Fitting a minibinder to a MogA/MoaB family protein

How does a small protein grip a surface that offers little to hold? This site, on a MogA/MoaB family molybdenum cofactor biosynthesis protein, is built mostly from short side chains (alanine, valine and threonine), with charged residues around the rim. A binder has to cover the nonpolar middle while accommodating those charges.

Target sequence: MADLHSSSTHSAASQPDPAPQLEAKVLTVSDGVVHGAREDRSGVALVAAVTAAGFSVVDHQVTADGIENVAASLRSMCDEFSGLVISTGGTGFTHRDLTPEGTKLVIDREAPGLAEAMRLVNPLGRLSRGIAGTAGDAIVVNTPGSTKGCVECFEAIADVLPHAVRLLAGTPTDH

Starting design, a 64-residue minibinder: QEDKEELEKEIDKLKEKLKKSSNKKNRELLIRFIKEAKKSPGEDDEDFEIIRKLLKRILARLAQ

Computed backbone of the complex, before any changes:
């Protein structure tokens, strides 16, 4: 099987075929958005930021805060999915900020370096309880709920995420 | 003003490039971004500057 892949693609044009575009899904975690008290500005901005980094965003959902709500949404979004699943909201210190706890029920391995890099983008980042990890072939990442926070945090790791997704999927990383 | 006129030009460019995109779901999600970008922000709205930065980055990527 593998031999058939490698030998047939060398000959045609002077330029190689581009690598397949990696996919992403965005989850907004916010009581306020679910209840209509505010618009999902951070989720919309995060979709744009992830697109700008080269991912194809194929899903954007909204759920209320809470461990069970977050876990249910993330499980559904990670099911049979290879790519990035990234959330905004619920990473702070209020009693409703439970996104990391819901995420912990879904991931199979932690990726603490990604979360640490995101916390370092500004001094208040030390208050983020966001985590990152793997769920099957997906990488799951929490970001803060503000528009600035979620975009800055994503941008801090955007350059390494394609490599990480390809490694997790067993895809060659030379592209 | 002048910033608003530049923003509208950048939005028009994105709309044109989205017509050529084959990824229907990603296009639908970016249309939501365009709607947010067209809202009239207050003078000190940090989100407006973030939106402009993101619009320019998407345009640069789609130009490739």
């Amino acid at each position: 099987m593998a031999d058939l892949h490698s030998s047939s693609t060398h000959s045609a044009a002077s330029q190689p075929d581009p690598a397949p575009q990696l996919e992403a899904k965005v989850l907004t975690v916010s009581d306020g958005v679910v209840h209509g008290a505010r618009e999902d500005r951070s989720g919309v901005a995060l979709v744009a930021a992830v697109t700008a980094a080269g991912f194809s965003v194929v899903d954007h959902q909204v759920t209320a805060d809470g461990i069970e709500n977050v876990a249910a949404s993330l499980r559904s979004m990670c099911d049979e999915f290879s790519g990035l699943v990234i959330s905004t909201g619920g990473t702070g210190f209020t009693h409703r900020d439970l996104t990391p706890e819901g995420t912990k029920l879904v991931i199979d391995r932690e990726a603490p370096g990604l979360a640490e890099a995101m916390r370092l983008v500004n001094p208040l980042g030390r208050l983020s309880r966001g985590i990152a990890g793997t769920a099957g072939d997906a990488i799951v990442v929490n970001t803060p709920g503000s528009t600035k926070g979620c975009v800055e945090c994503f941008e801090a790791i955007a350059d390494v995420l394609p490599h990480a997704v390809r490694l997790l999927a067993g895809t060659p990383t030379d592209h | 003003q002048e910033d608003k006129e530049e923003l509208e030009k950048e939005i028009d460019k994105l709309k044109e490039k989205l017509k050529k995109s084959s990824n229907k779901k990603n296009r639908e999600l970016l249309i939501r971004f365009i709607k947010e970008a067209k809202k009239s922000p207050g003078e000190d709205d940090e989100d407006f500057e973030i939106i402009r930065k993101l619009l320019k980055r998407i345009l640069a990527r789609l130009a490739q």

Every structure and outcome here comes from computing and comparing interfaces, and none is measured. The binder lays its second and third helices across two target helices and a neighbouring strand and loops. Each mutant is made from, and compared with, the working design, meaning the best so far. Mutations are carried forward only when the mutant improves on it.

1. Binder Arg57, on helix 3, forms a salt bridge with target Glu155. What does R57K do? Result: The mutant is expected to be a stronger binder and becomes the working design. Lys57 makes the same salt bridge, so the contacts do not explain the gain. The slimmer lysine may simply fit this spot more easily.

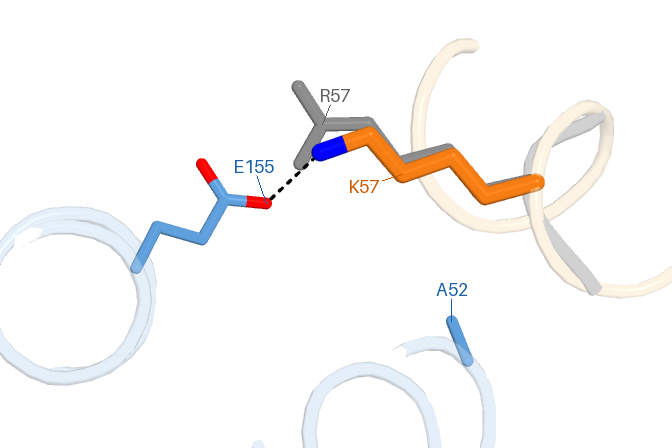
R57K beside target Ala52 and Glu155, with the old side chain in gray, the new one in orange and target residues in blue. Each close-up shows one of several predicted models, with close polar atoms joined by dashes; only those that persist from model to model count as bonds in the text.

2. Binder Lys39 and Ser40 only graze target Glu39 and Arg41, respectively, while binder Ile50 rests on target Thr147, Lys148 and Val151. How does K39G+S40N+I50L fare? Result: The modelled interaction gets much weaker. Gly39 has no lasting contact, Asn40 still grazes Arg41, and Leu50 loses Lys148. Binder Asp47 also loses its hydrogen bond to target Thr147. Glycine may loosen the end of helix 2, but the three effects cannot be separated.

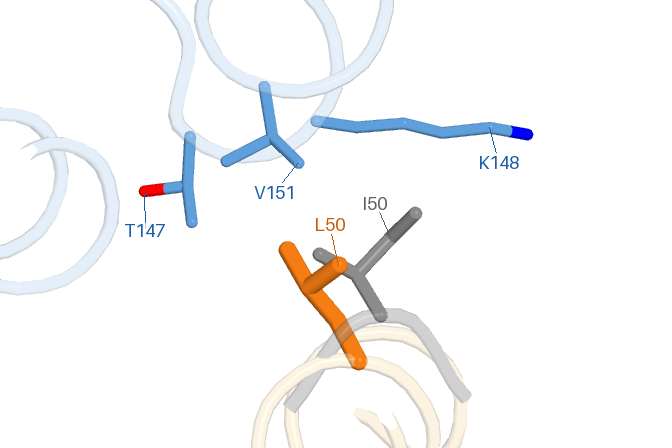
I50L with target Thr147, Lys148 and Val151.

3. Binder Phe33 covers target Val44 and Ala48, binder Lys57 pairs with target Glu155, and binder Arg61 lies against target Ala52 and Gly54. What follows from F33L+K57R+R61K? Result: A much weaker binder is expected. Leu33 and Arg57 keep the old partners, and Lys61 hydrogen-bonds to the Ala52 backbone, but binder Leu54 leaves target Val151. Undoing the earlier gain probably contributes, as may the smaller side chain at position 33.

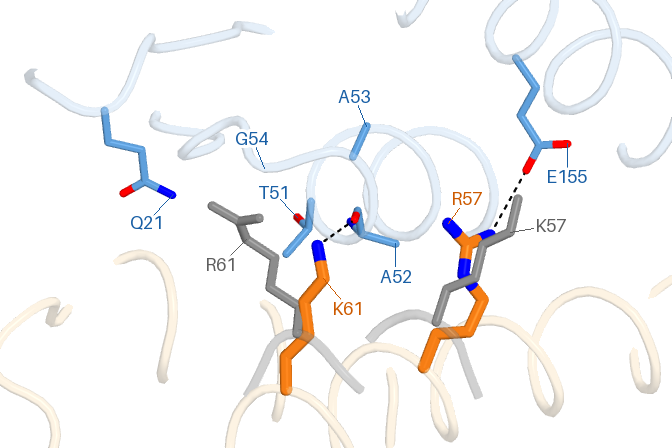
R61K and K57R, with target residues including Ala52, Gly54 and Glu155.

4. Binder Lys25 touches target Val58, and binder Arg61 touches target Ala52 and Gly54. Binder Glu36 pairs with target Arg41 and contacts Val44, but sits near the like charge of target Glu39. What happens with K25R+E36K+R61A? Result: The modelled interaction weakens greatly. The binder shifts, with Arg25 still on Val58, Lys36 against Glu39 and Ala61 out of steady contact. Losing the long arginine may free the end of helix 3, though no single mutation is isolated.

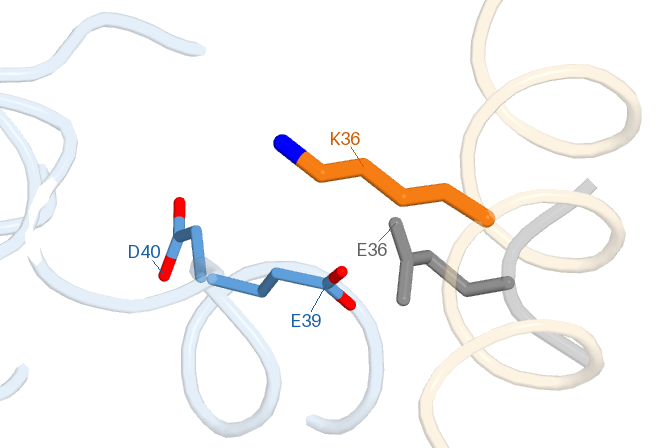
E36K near target Glu39 and Asp40, with the old binder laid onto the new pose.

5. Binder Asn26 hydrogen-bonds to target Thr51, binder Asp45 pairs with target Arg41, and binder Lys9, on helix 1, has no regular target partner. What is the effect of K9A+N26L+D45T? Result: This mutant is expected to be a far weaker binder. Leu26 only brushes Thr51, and neither Ala9 nor Thr45 holds on to the target. Two polar links disappear together, and either could account for the decline.

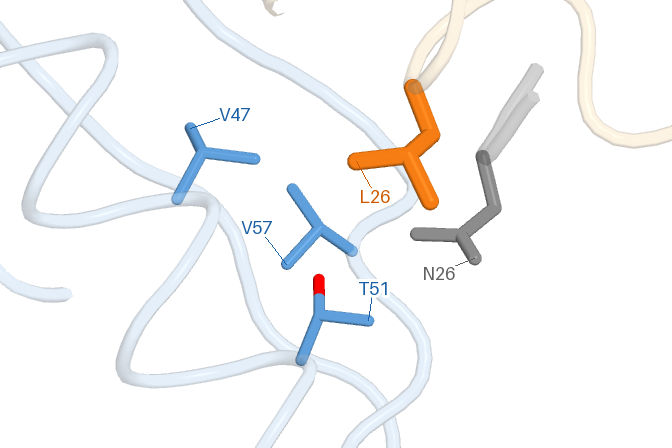
N26L with target Val47, Thr51 and Val57.

6. What does N26L do alone, replacing the helix 2 asparagine that bonds to target Thr51? Result: The modelled interaction again gets much weaker. Leu26 settles against target Val47, while binder Leu30 comes away from Thr51. This mutation is thus sufficient for a large loss, probably because a hydrocarbon side chain cannot make the hydrogen bond that positions this end of the helix.

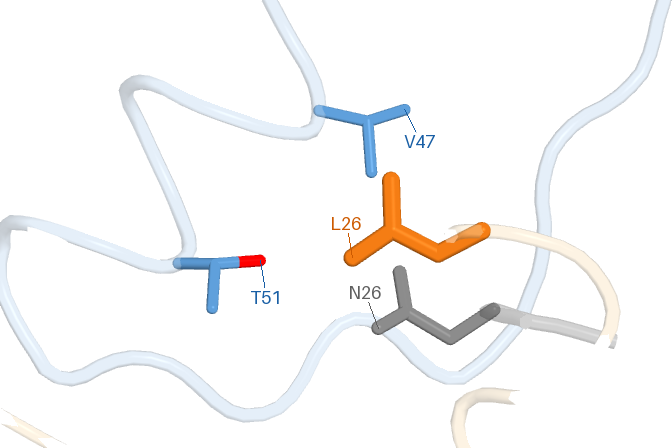
N26L near target Val47 and Thr51, with the old binder laid onto the new pose.

7. Binder Leu29 lies on target Val57 and His60. Binder Asp45 and Asp47 both pair with target Arg41, and Asp47 also hydrogen-bonds to target Thr147. How does L29V+D45E+D47G compare? Result: It is expected to be a weaker binder. Val29 touches target Val47 and Val57, Glu45 finds no stable partner, and Gly47 scarcely reaches Thr147. The loss of both salt bridges is a plausible cause, although the shorter residue at 29 may share the blame.

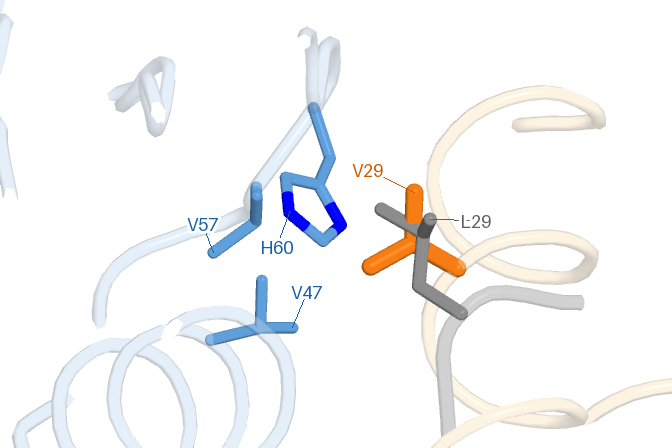
L29V with target Val47, Val57 and His60.

8. What happens when N26Y puts an aromatic ring in place of the binder amide that bonds to target Thr51? Result: The modelled interaction becomes far weaker. Tyr26 leans on Thr51 without the hydrogen bond, the binder moves, and its Lys25 and Leu30 lose their target contacts. Together with leucine, this suggests that the position needs a compact polar side chain.

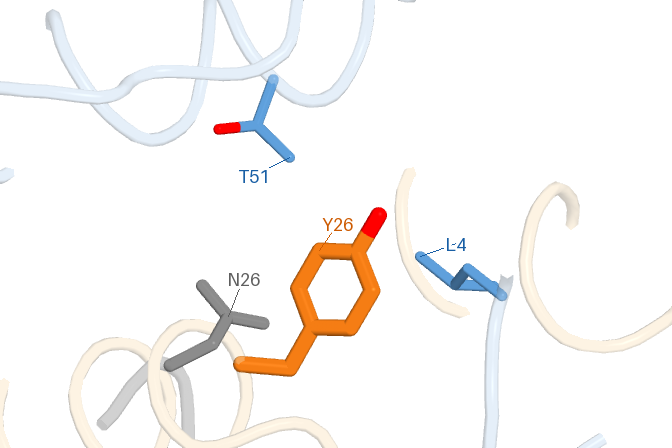
N26Y near target Leu4 and Thr51, with the old binder laid onto the new pose.

9. Binder Leu30 rests on target Thr51, while binder Glu36 and Asp47 both form salt bridges with target Arg41. What comes of L30Q+E36V+D47Q? Result: The mutant is expected to be a much weaker binder. It cannot be placed reliably on the target, so its contacts are unknown. Making a nonpolar contact polar while removing two partners of Arg41 may take away too much at once.

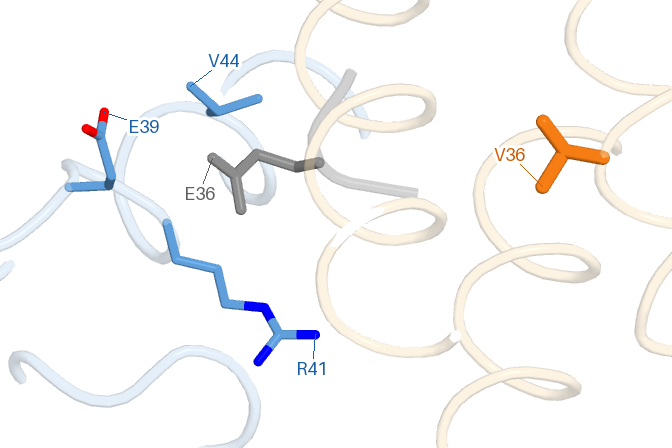
E36V near target Glu39, Arg41 and Val44, with the mutant laid onto the earlier design's pose.

10. Binder Phe33, in the middle of helix 2, sits on target Val44 and Ala48. What does the added hydroxyl of F33Y do? Result: The modelled interaction gets much weaker. Tyr33 keeps both partners, but binder Ile50 loses target Val151. A hydroxyl is probably costly to bury against this nonpolar patch, where it gains no hydrogen bond to the target.

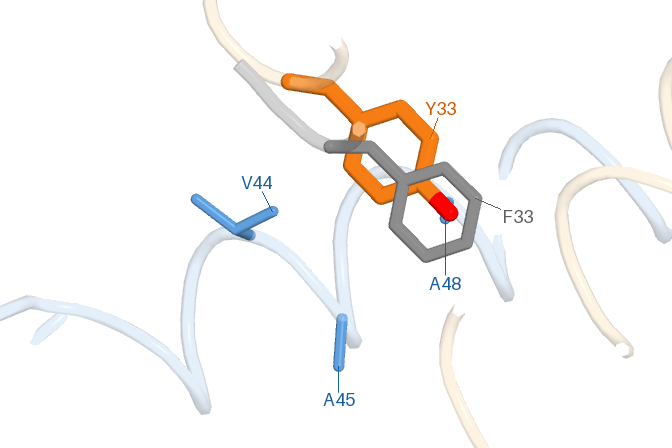
F33Y with target Val44, Ala45 and Ala48.

11. Binder Lys25, near the start of helix 2, lies against target Val58. How does K25Y fare? Result: A far weaker binder is expected. Tyr25 touches target Val57, Val58 and Asp59 and hydrogen-bonds to the Asp59 backbone. Across the interface, however, binder Asp45 loses its salt bridge to target Arg41, and binder Asp47 its hydrogen bond to target Thr147. The local gains may come at the expense of these distant links.

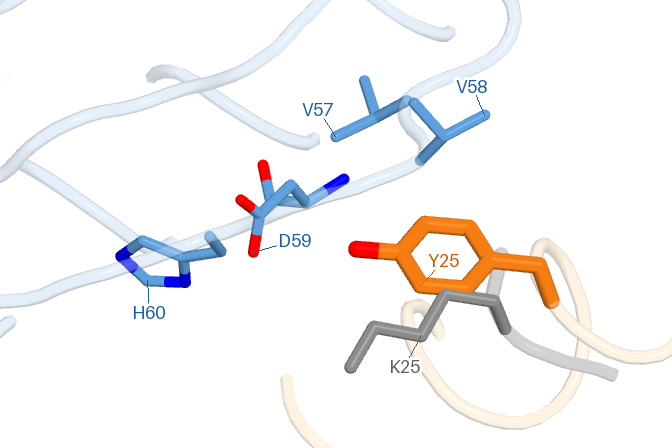
K25Y with target Val57, Val58, Asp59 and His60.

12. Binder Ser22 sits in the loop before helix 2, without a lasting target contact. What does S22N change? Result: The modelled interaction stays about the same, and the mutation is not kept. Asn22 has no steady partner either, which probably explains the tolerance, even though binder Arg61 slips off target Ala52.

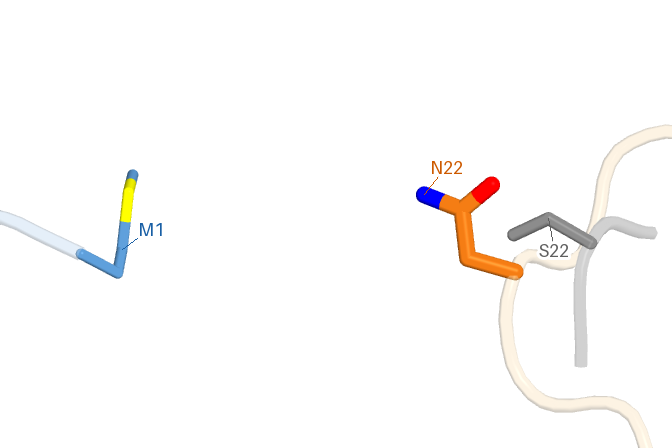
S22N with target Met1.

13. What does K25W do, replacing the binder lysine on target Val58 with tryptophan? Result: The mutant is expected to be a much weaker binder. Trp25 still touches Val58, but the binder's Asp45 salt bridge and Asp47 hydrogen bond vanish, as they do with tyrosine. A bulky ring here seems to alter how the far end of the binder is seated.

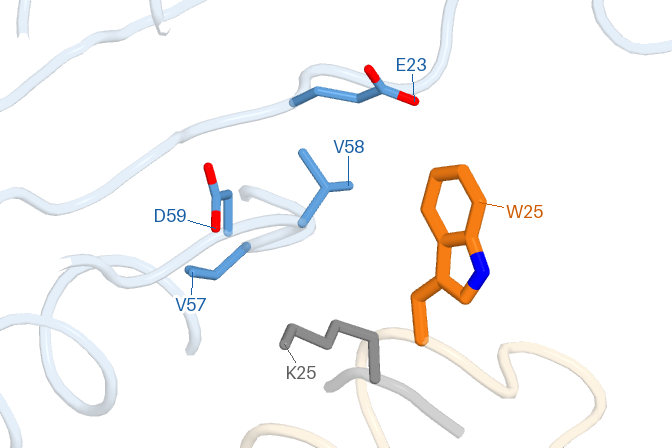
K25W with target Glu23, Val57, Val58 and Asp59.

14. Binder Glu36 pairs with target Arg41 close to target Glu39, binder Ser40 grazes that arginine, and binder Ile58 covers target Ala48 and Ala52. What follows from E36K+S40I+I58T? Result: The modelled interaction gets stronger, and all three mutations join Lys57 in the working design. Lys36 forms a salt bridge with Glu39 and touches target Val44, Ile40 lies along Arg41, and Thr58 hydrogen-bonds to the Ala48 backbone. Turning repulsion into attraction may help, but no mutation can be credited alone, and E36K also appears in mutant 4, which fares poorly.

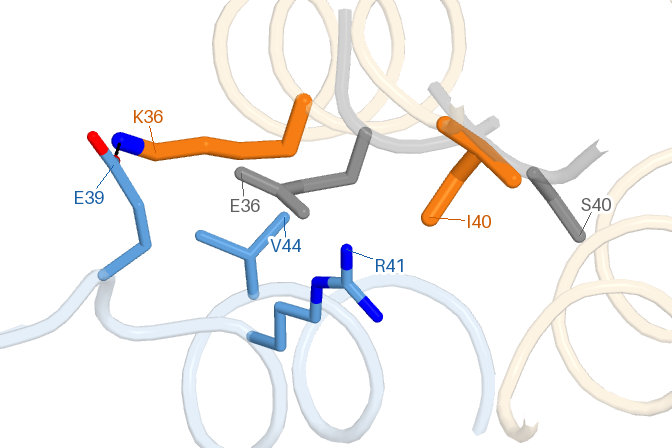
E36K and S40I with target Glu39, Arg41 and Val44.

15. Binder Leu30 now contacts both Ala48 and Thr51 on the target. What is the effect of L30K? Result: A much weaker binder is expected, and no dependable arrangement of the complex emerges. The likely reason is that lysine brings a charge into a largely nonpolar contact, where shedding its water is costly.

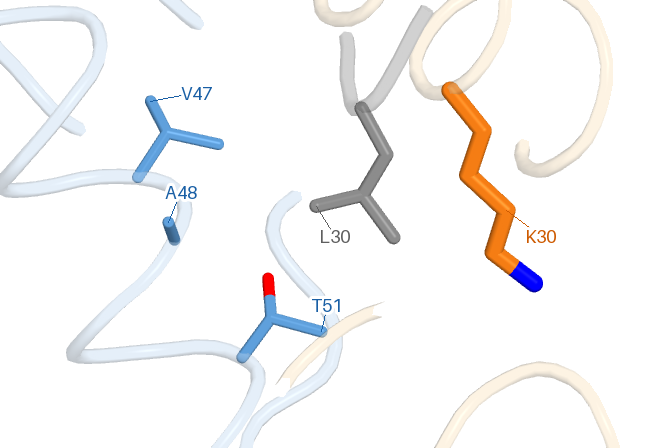
L30K with target Val47, Ala48 and Thr51.

16. Binder Lys25 touches target Val58, binder Ile50 rests on target Thr147 and Val151, and binder Lys57 pairs with target Glu155. How does K25I+I50Y+K57Y compare? Result: The modelled interaction gets far weaker, and the binder's placement becomes uncertain. Tyr57 lacks the charge for a salt bridge and Tyr50 may crowd the target helix, but there are no trustworthy contacts to check either idea against.

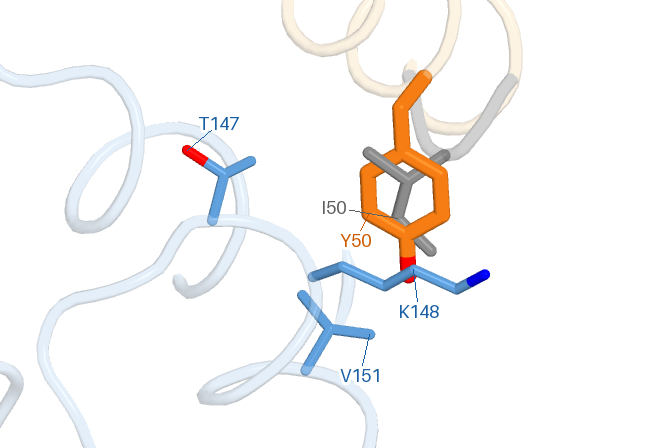
I50Y with target Thr147, Lys148 and Val151.

17. Binder Leu29 spans target Val57, Asp59 and His60. What does L29V do on its own? Result: The mutant is expected to be a weaker binder. Val29 touches target Val47, Val57, Val58 and Asp59, but binder Asn26 loses its hydrogen bond to target Thr51, and binder Leu30 loses both its partners. Helix 2 may adjust to the shorter side chain at the expense of these neighbours.

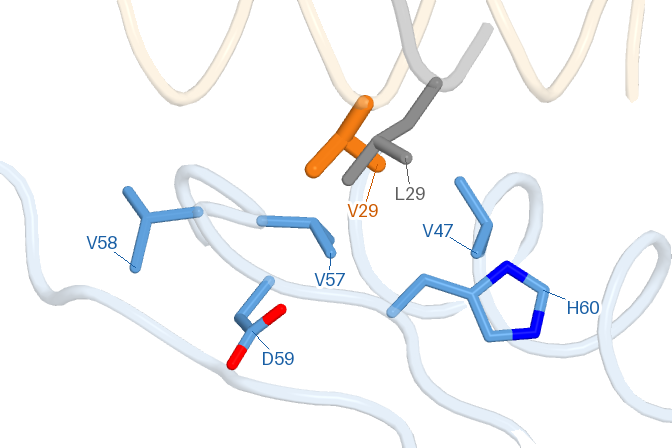
L29V with target Val47, Val57, Val58, Asp59 and His60.

18. Binder Phe33 now covers target Val44, Ala45 and Ala48. What happens with F33I? Result: The modelled interaction becomes much weaker. Ile33 reaches only target Val47, and the binder loses both the Asn26 hydrogen bond to target Thr51 and the Lys36 salt bridge to target Glu39. A branched side chain apparently cannot stand in for a flat ring across these small residues.

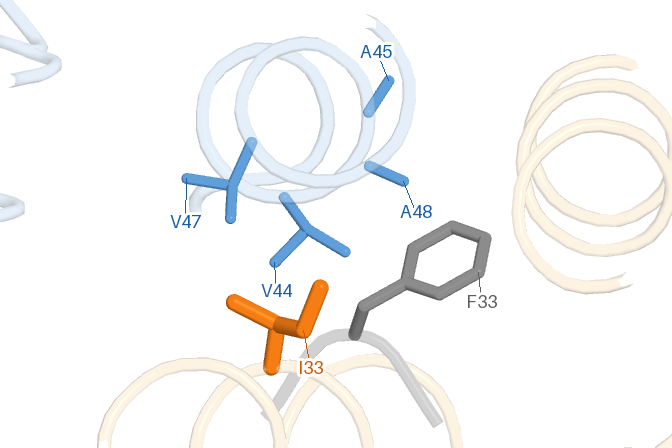
F33I with target Val44, Ala45, Val47 and Ala48.

The best design overall is mutant 14, which carries E36K+S40I+R57K+I58T. It is expected to be a much stronger binder than the starting design, and its interface is predicted with confidence.

Final sequence: QEDKEELEKEIDKLKEKLKKSSNKKNRELLIRFIKKAKKIPGEDDEDFEIIRKLLKKTLARLAQ

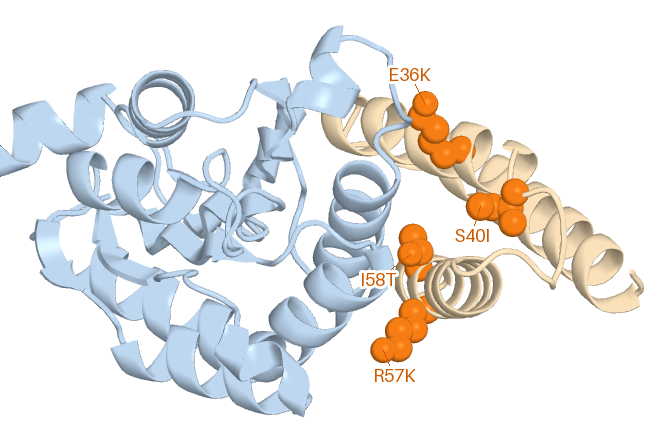
The whole final complex, with the target in pale blue, the binder in pale orange and side chains that differ from the start as orange spheres.

The predictions favor a closely fitted nonpolar face on binder helix 2: Phe33 over target Val44, Ala45 and Ala48, Leu30 on target Ala48 and Thr51, and Leu29 reaching the target strand. Beside these, they favor a compact hydrogen-bonding residue, binder Asn26, against target Thr51. On helix 3, binder Ile50 and Leu54 extend the nonpolar face to target Val151, while binder Thr58 and Arg61 meet target Ala48 and Ala52, though none of these four is tested alone.

At the rim, the favored design matches charges: binder Lys36 with target Glu39, binder Asp45 and Asp47 with target Arg41, and binder Lys53 and Lys57 with target Glu155. On the binder, the predictions argue against aromatic rings at 25, leucine or tyrosine at 26, valine at 29, lysine at 30, and tyrosine or isoleucine at 33. Extra contacts are no guarantee, since a salt bridge from binder Glu46 to target Lys148 appears in many mutants predicted to be weaker. The predictions favor refining the rim while the nonpolar centre stays seated.